The target is a DUF1877 domain-containing protein from Streptomyces, possibly a single domain of it. Its site spans strands, loops and helical residues, mixing hydrophobic and charged side chains.

Target sequence: MSLTSEIFLLREDGSRHILGIEEDTRPDGTDLAGPESWRTKVWGSPSIRRIGARFLPALVDVDDGEVVAPAQIPAFLDEIALVRAESTRLATETCTPDRTVEQHTRHIESRLDGIEASARYAQRLGAGLLIW

Starting minibinder, 70 residues: QSYEDISDAELLALLDSFADKEYYKDRGIDKVTRSDRRFMKRASKFFKNGEISKKFAYLYLVEFVKENLQ

The binder meets the site with its third and fourth helices and the loop between them. All structures and binding effects here are computed and would need confirming by experiment. Each candidate is compared with the incumbent, the best design so far.

The first candidate combines R38Q, F46V and F56W. Binder Arg38 forms a salt bridge with target Glu36, Phe46 rests against target Ile18, Leu130 and Trp132, and Phe56 lies over target Gly20. The predicted effect is negative, and no reliable pose emerges. Lost charge pairing, reduced hydrophobic cover or tryptophan's bulk could each contribute.

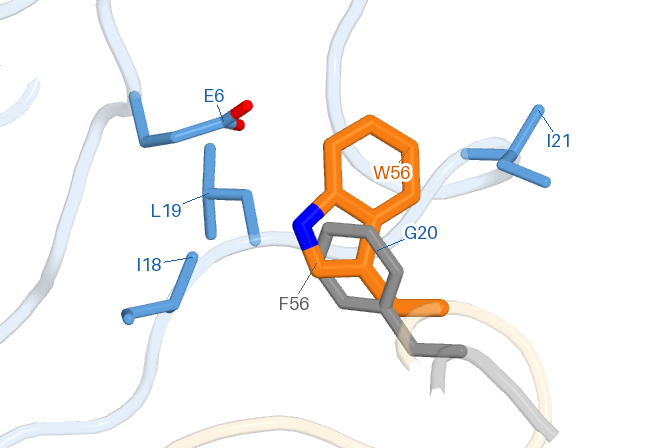
F56W near target Glu6, Ile18 and Gly20, with the old side chain gray, the new one orange and target residues blue. Dashes in these pictures mark polar contacts in a single prediction; only those that persist from model to model count as bonds in the text.

Next come K45R and Y60W. Binder Lys45 only grazes target Asp64, while Tyr60 hydrogen-bonds to target Glu6 and leans on Trp132. This is a poorer predicted binder, with an uncertain placement. Arginine preserves the charge, so the missing tyrosine hydroxyl is a plausible but unproven cause.

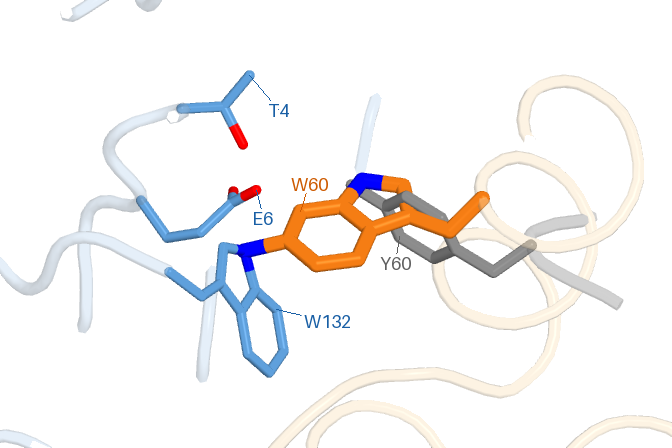
Y60W with target Thr4, Glu6 and Trp132.

F39W and K45V alter binder Phe39, which sits against target Met1 and Trp132, and the peripheral Lys45. Together they are predicted to destabilize the complex. No dependable pose is available, but tryptophan may crowd its neighbors, and valine is poorly suited to a helix.

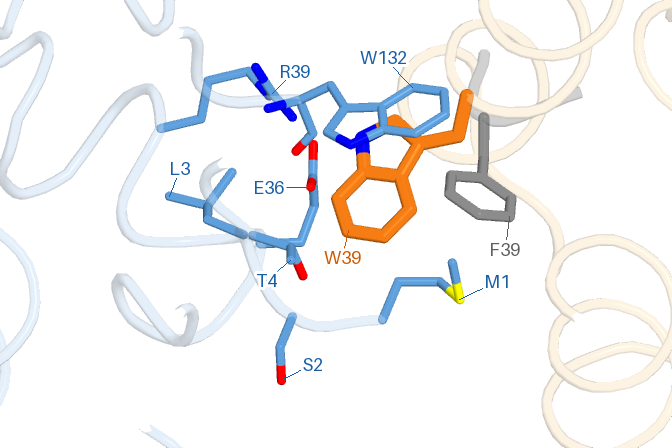
F39W with target Met1, Arg39 and Trp132.

S35A and F56K replace binder Ser35, hydrogen-bonded to target Glu36, and Phe56, over target Gly20. The predicted effect is positive, and both substitutions enter the incumbent. Ala35 still touches Glu36, while Lys56 gains a salt bridge to target Glu6 and a hydrogen bond to the Leu19 backbone. Lysine probably uses polar partners that phenylalanine cannot, though alanine's preference for helices may also help.

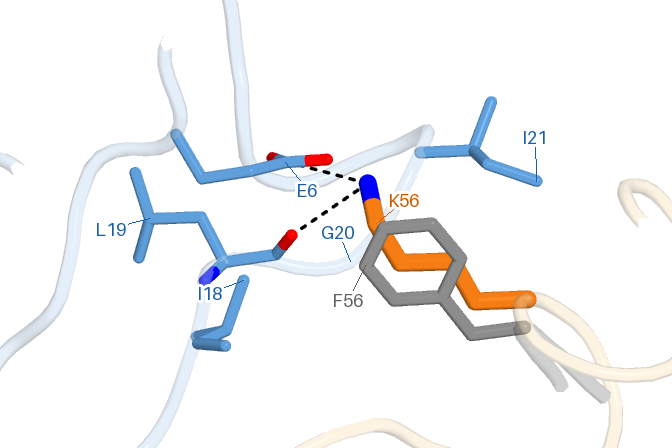
F56K with target Glu6, Leu19 and Gly20.

A35E and E51V change binder Ala35, against target Glu36, and loop residue Glu51, which pairs with target Arg16 and shares a backbone hydrogen bond with Ile18. The result is a much poorer predicted binder that finds no convincing pose. The pair likely brings acids together at one spot while removing a salt bridge at another.

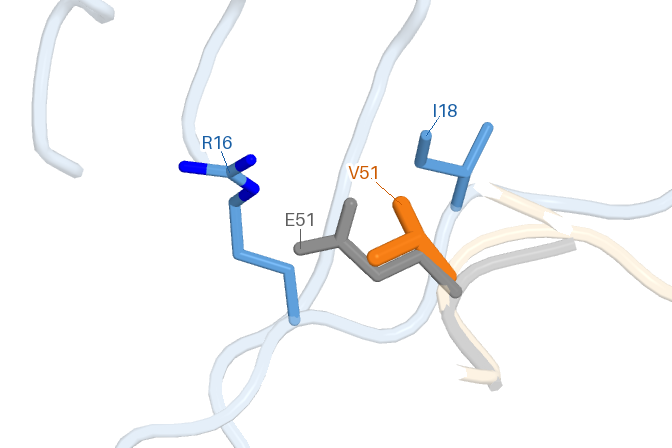
E51V, overlaid on the incumbent's pose, with target Arg16 and Ile18.

F39K, A43V and F46R all lie on the binder's third helix, where Phe39, Ala43 and Phe46 surround target Trp132. They are predicted to destabilize the complex severely, and its geometry becomes uncertain. A charge on the hydrophobic patch or branching at position 43 could be responsible, but no substitution can be singled out.

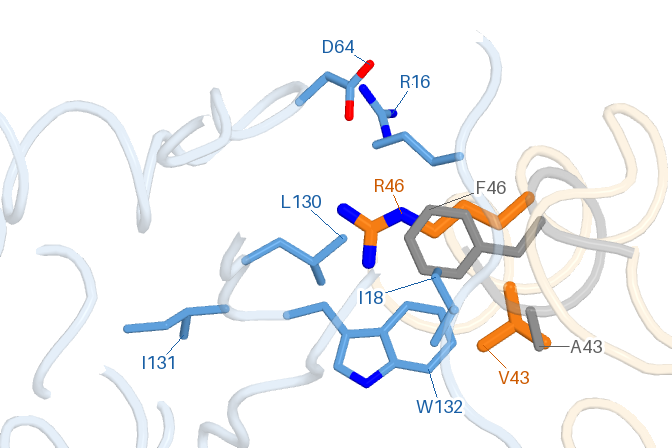
F46R and A43V with target Ile18, Leu130 and Trp132.

F39L and A43Q revisit binder Phe39 and Ala43, both in contact with target Trp132. The predicted effect is strongly negative, with no trustworthy pose. Glutamine may not fit where alanine does, and leucine may fill phenylalanine's space badly.

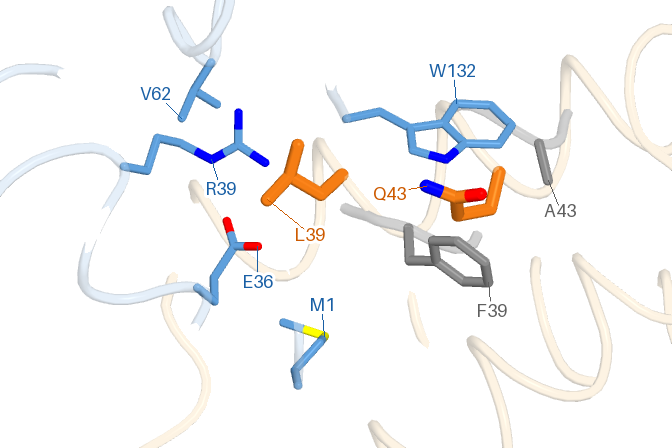
F39L and A43Q with target Met1 and Trp132.

K45G and G50Y involve binder Lys45, which in this incumbent forms a salt bridge with target Asp64, and loop residue Gly50, whose backbone hydrogen-bonds to target Arg11. This candidate is a poorer predicted binder. Tyr50 keeps the backbone bond and binder Lys56 gains contact with target Ile21, but Gly45 has no lasting partner. Besides losing the salt bridge, the design may suffer because glycine loosens the helix and tyrosine strains the loop.

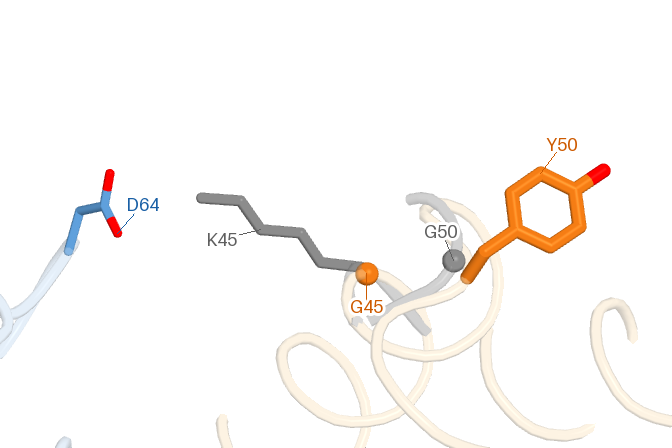
G50Y and K45G, with target Asp64.

F39L returns with F46L, changing the binder rings that touch target Trp132 and, respectively, Met1 and the Ile18–Leu130 patch. The predicted destabilization is large, and the pose is unresolved. Both positions stay hydrophobic, which suggests that shape matters at one or both.

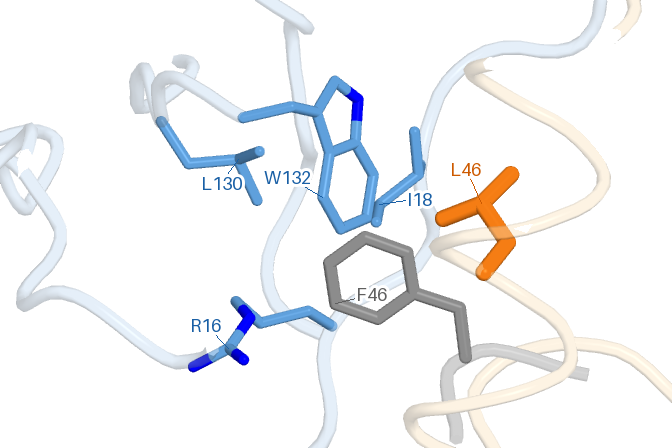
F46L with target Ile18, Leu130 and Trp132.

Another candidate joins F39K, I52M and K55E. Binder Phe39 touches target Met1 and Trp132, Ile52 touches target Ile18, and Lys55 began with a salt bridge to target Glu22. It is a much better predicted binder, and all three substitutions carry forward. Lys39 keeps the ring's contacts and adds hydrogen bonds to the backbone of target Ser2 and Trp132. Met52 reaches both Ile18 and Trp132, and binder Glu55 and Lys56 settle against target Ile21. Long, flexible side chains seem to fit well here, though the credit is shared. Lysine at 39 is evidently tolerated, which points to A43V or F46R in the earlier loss.

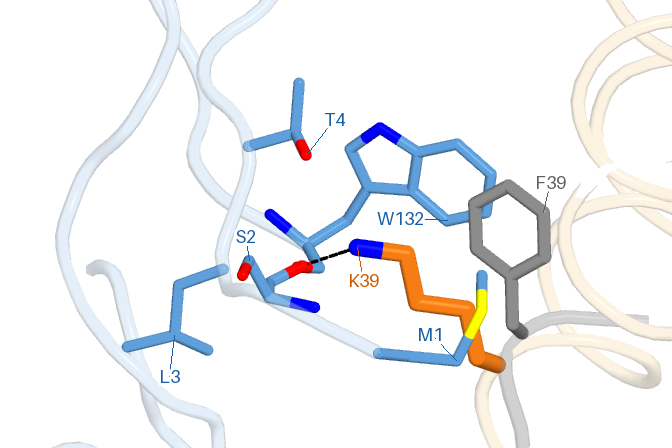
F39K with target Met1, Ser2 and Trp132.

E51D alone shortens binder Glu51, which lies against target Arg16 and Ile18 and forms a salt bridge with the arginine. The predicted effect is negative. Asp51 retains the packing and the backbone bond to Ile18 but loses the salt bridge, apparently because it has the charge without the reach.

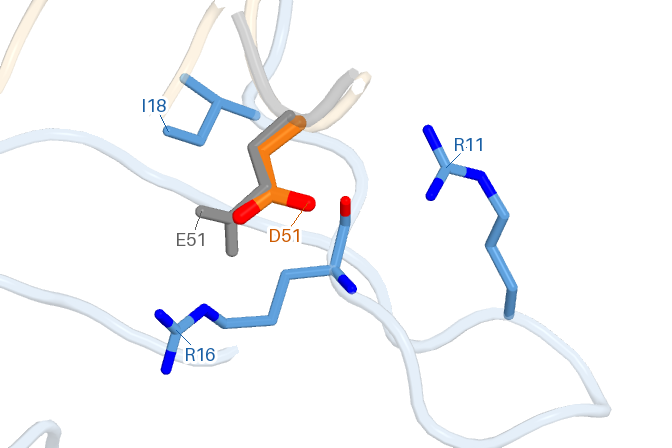
E51D with target Arg11, Arg16 and Ile18.

A35L and E51H replace binder Ala35, beside target Glu36, and Glu51, the partner of target Arg16. The complex is predicted to be greatly destabilized, leaving no credible pose. Histidine, like valine, cannot supply the negative charge, and leucine may be too bulky at 35.

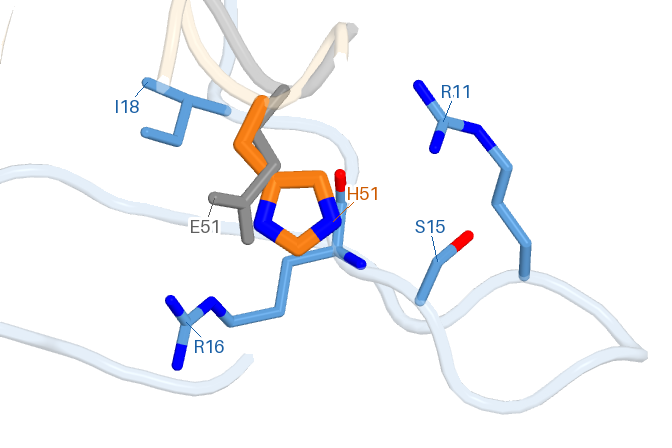
E51H, overlaid on the incumbent's pose, with target Arg16 and Ile18.

K39N changes only binder Lys39, which contacts target Met1 and bonds to the Ser2 and Trp132 backbone. The predicted effect is neutral, so lysine stays. Asn39 touches only Trp132, and binder Tyr60 loses its hydrogen bond to target Glu6. The contacts do not explain why this costs so little, but those bonds appear dispensable here.

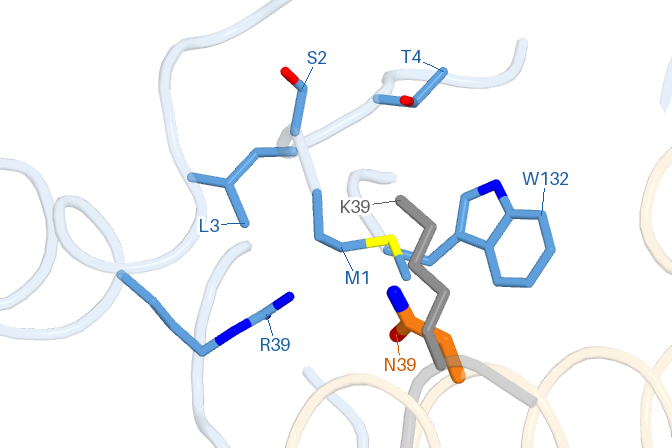
K39N with target Met1, Ser2 and Trp132.

K39L and M52T swap that same lysine and binder Met52, which spans target Ile18 and Trp132. This makes a far poorer predicted binder. Leu39 keeps the packing without the hydrogen bonds, while Thr52 only skims Ile18. Binder Glu51 and Lys56 lose packing against target Ile18 and Ile21, respectively, although Tyr60 gains a hydrogen bond to Trp132. Since asparagine also gave up lysine's bonds, lost cover at 52 is a likely contributor, though leucine at 39 remains suspect.

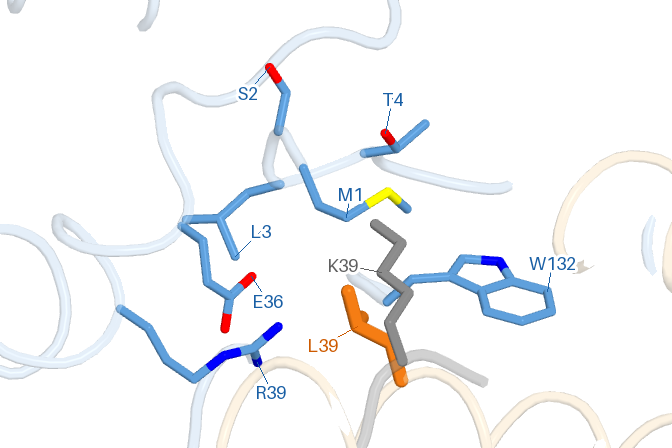
K39L with target Met1, Ser2 and Trp132.

S53G removes the side chain of binder loop residue Ser53, which brushes target Gly20. The substitution is predicted to stabilize the complex and joins the incumbent. Gly53 makes no consistent target contact, so contacts cannot account for the gain. Glycine may let the loop turn more easily.

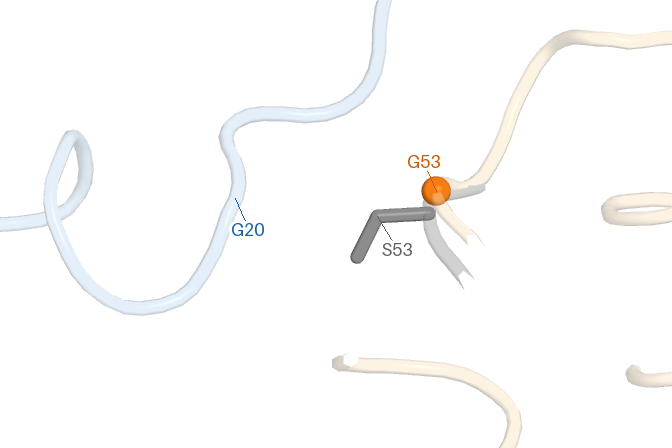
S53G with target Gly20.

R34E and L59Y alter binder Arg34, which has no regular target partner, and Leu59, which rests on target Ile21. Predicted binding is essentially unchanged, and neither substitution is kept. Glu34 remains unengaged, Tyr59 still meets Ile21, and binder Asp36 gains a hydrogen bond to the target Met1 backbone. Both positions seem tolerant.

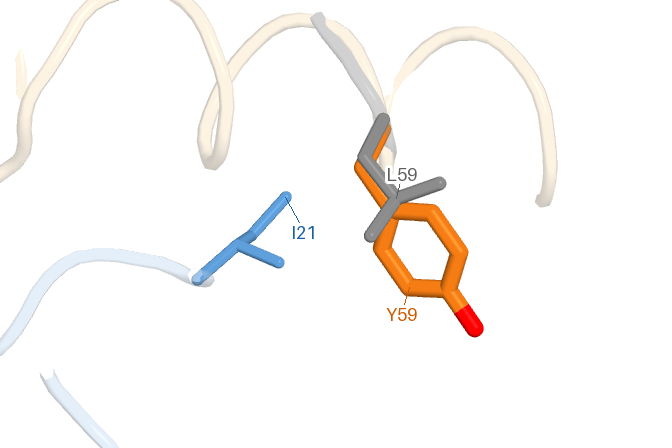
L59Y with target Ile21.

The best design carries S35A, F39K, I52M, S53G, K55E and F56K. It is a much better predicted binder than the start, with a confidently modelled interface.

Final sequence: QSYEDISDAELLALLDSFADKEYYKDRGIDKVTRADRRKMKRASKFFKNGEMGKEKAYLYLVEFVKENLQ

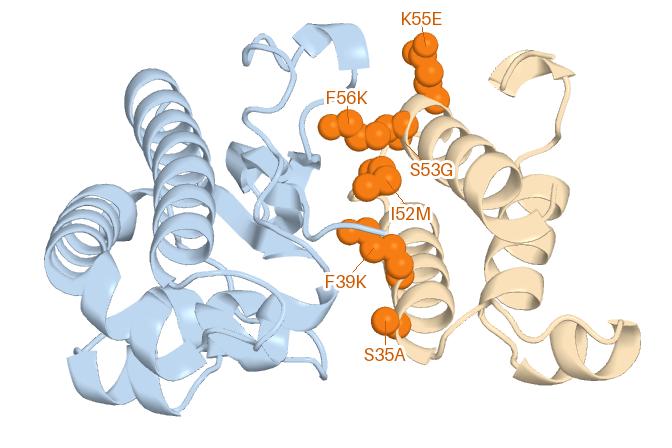
The final complex, with the target pale blue, the binder pale orange and side chains that differ from the start as orange spheres.

The predictions favor close hydrophobic cover of target Trp132, Ile18 and Leu130, supplied by binder Phe46, a small Ala43 and a long Met52, with Tyr60 also against Trp132. Around this center they favor complementary charges with enough reach: binder Glu51 for target Arg16, Lys56 for Glu6 and Lys45 for Asp64. Binder position 39 accepts lysine or asparagine, 35 does well with alanine, and 59 appears to take leucine or tyrosine against target Ile21. The loop does best with glycine at 50 and 53.

The clearest thing to avoid is shortening Glu51. Replacing Phe46 or Tyr60, enlarging Ala35 or Ala43, and placing leucine at 39 or threonine at 52 also accompany poorer predicted binding, but only in combinations, so their individual costs remain uncertain.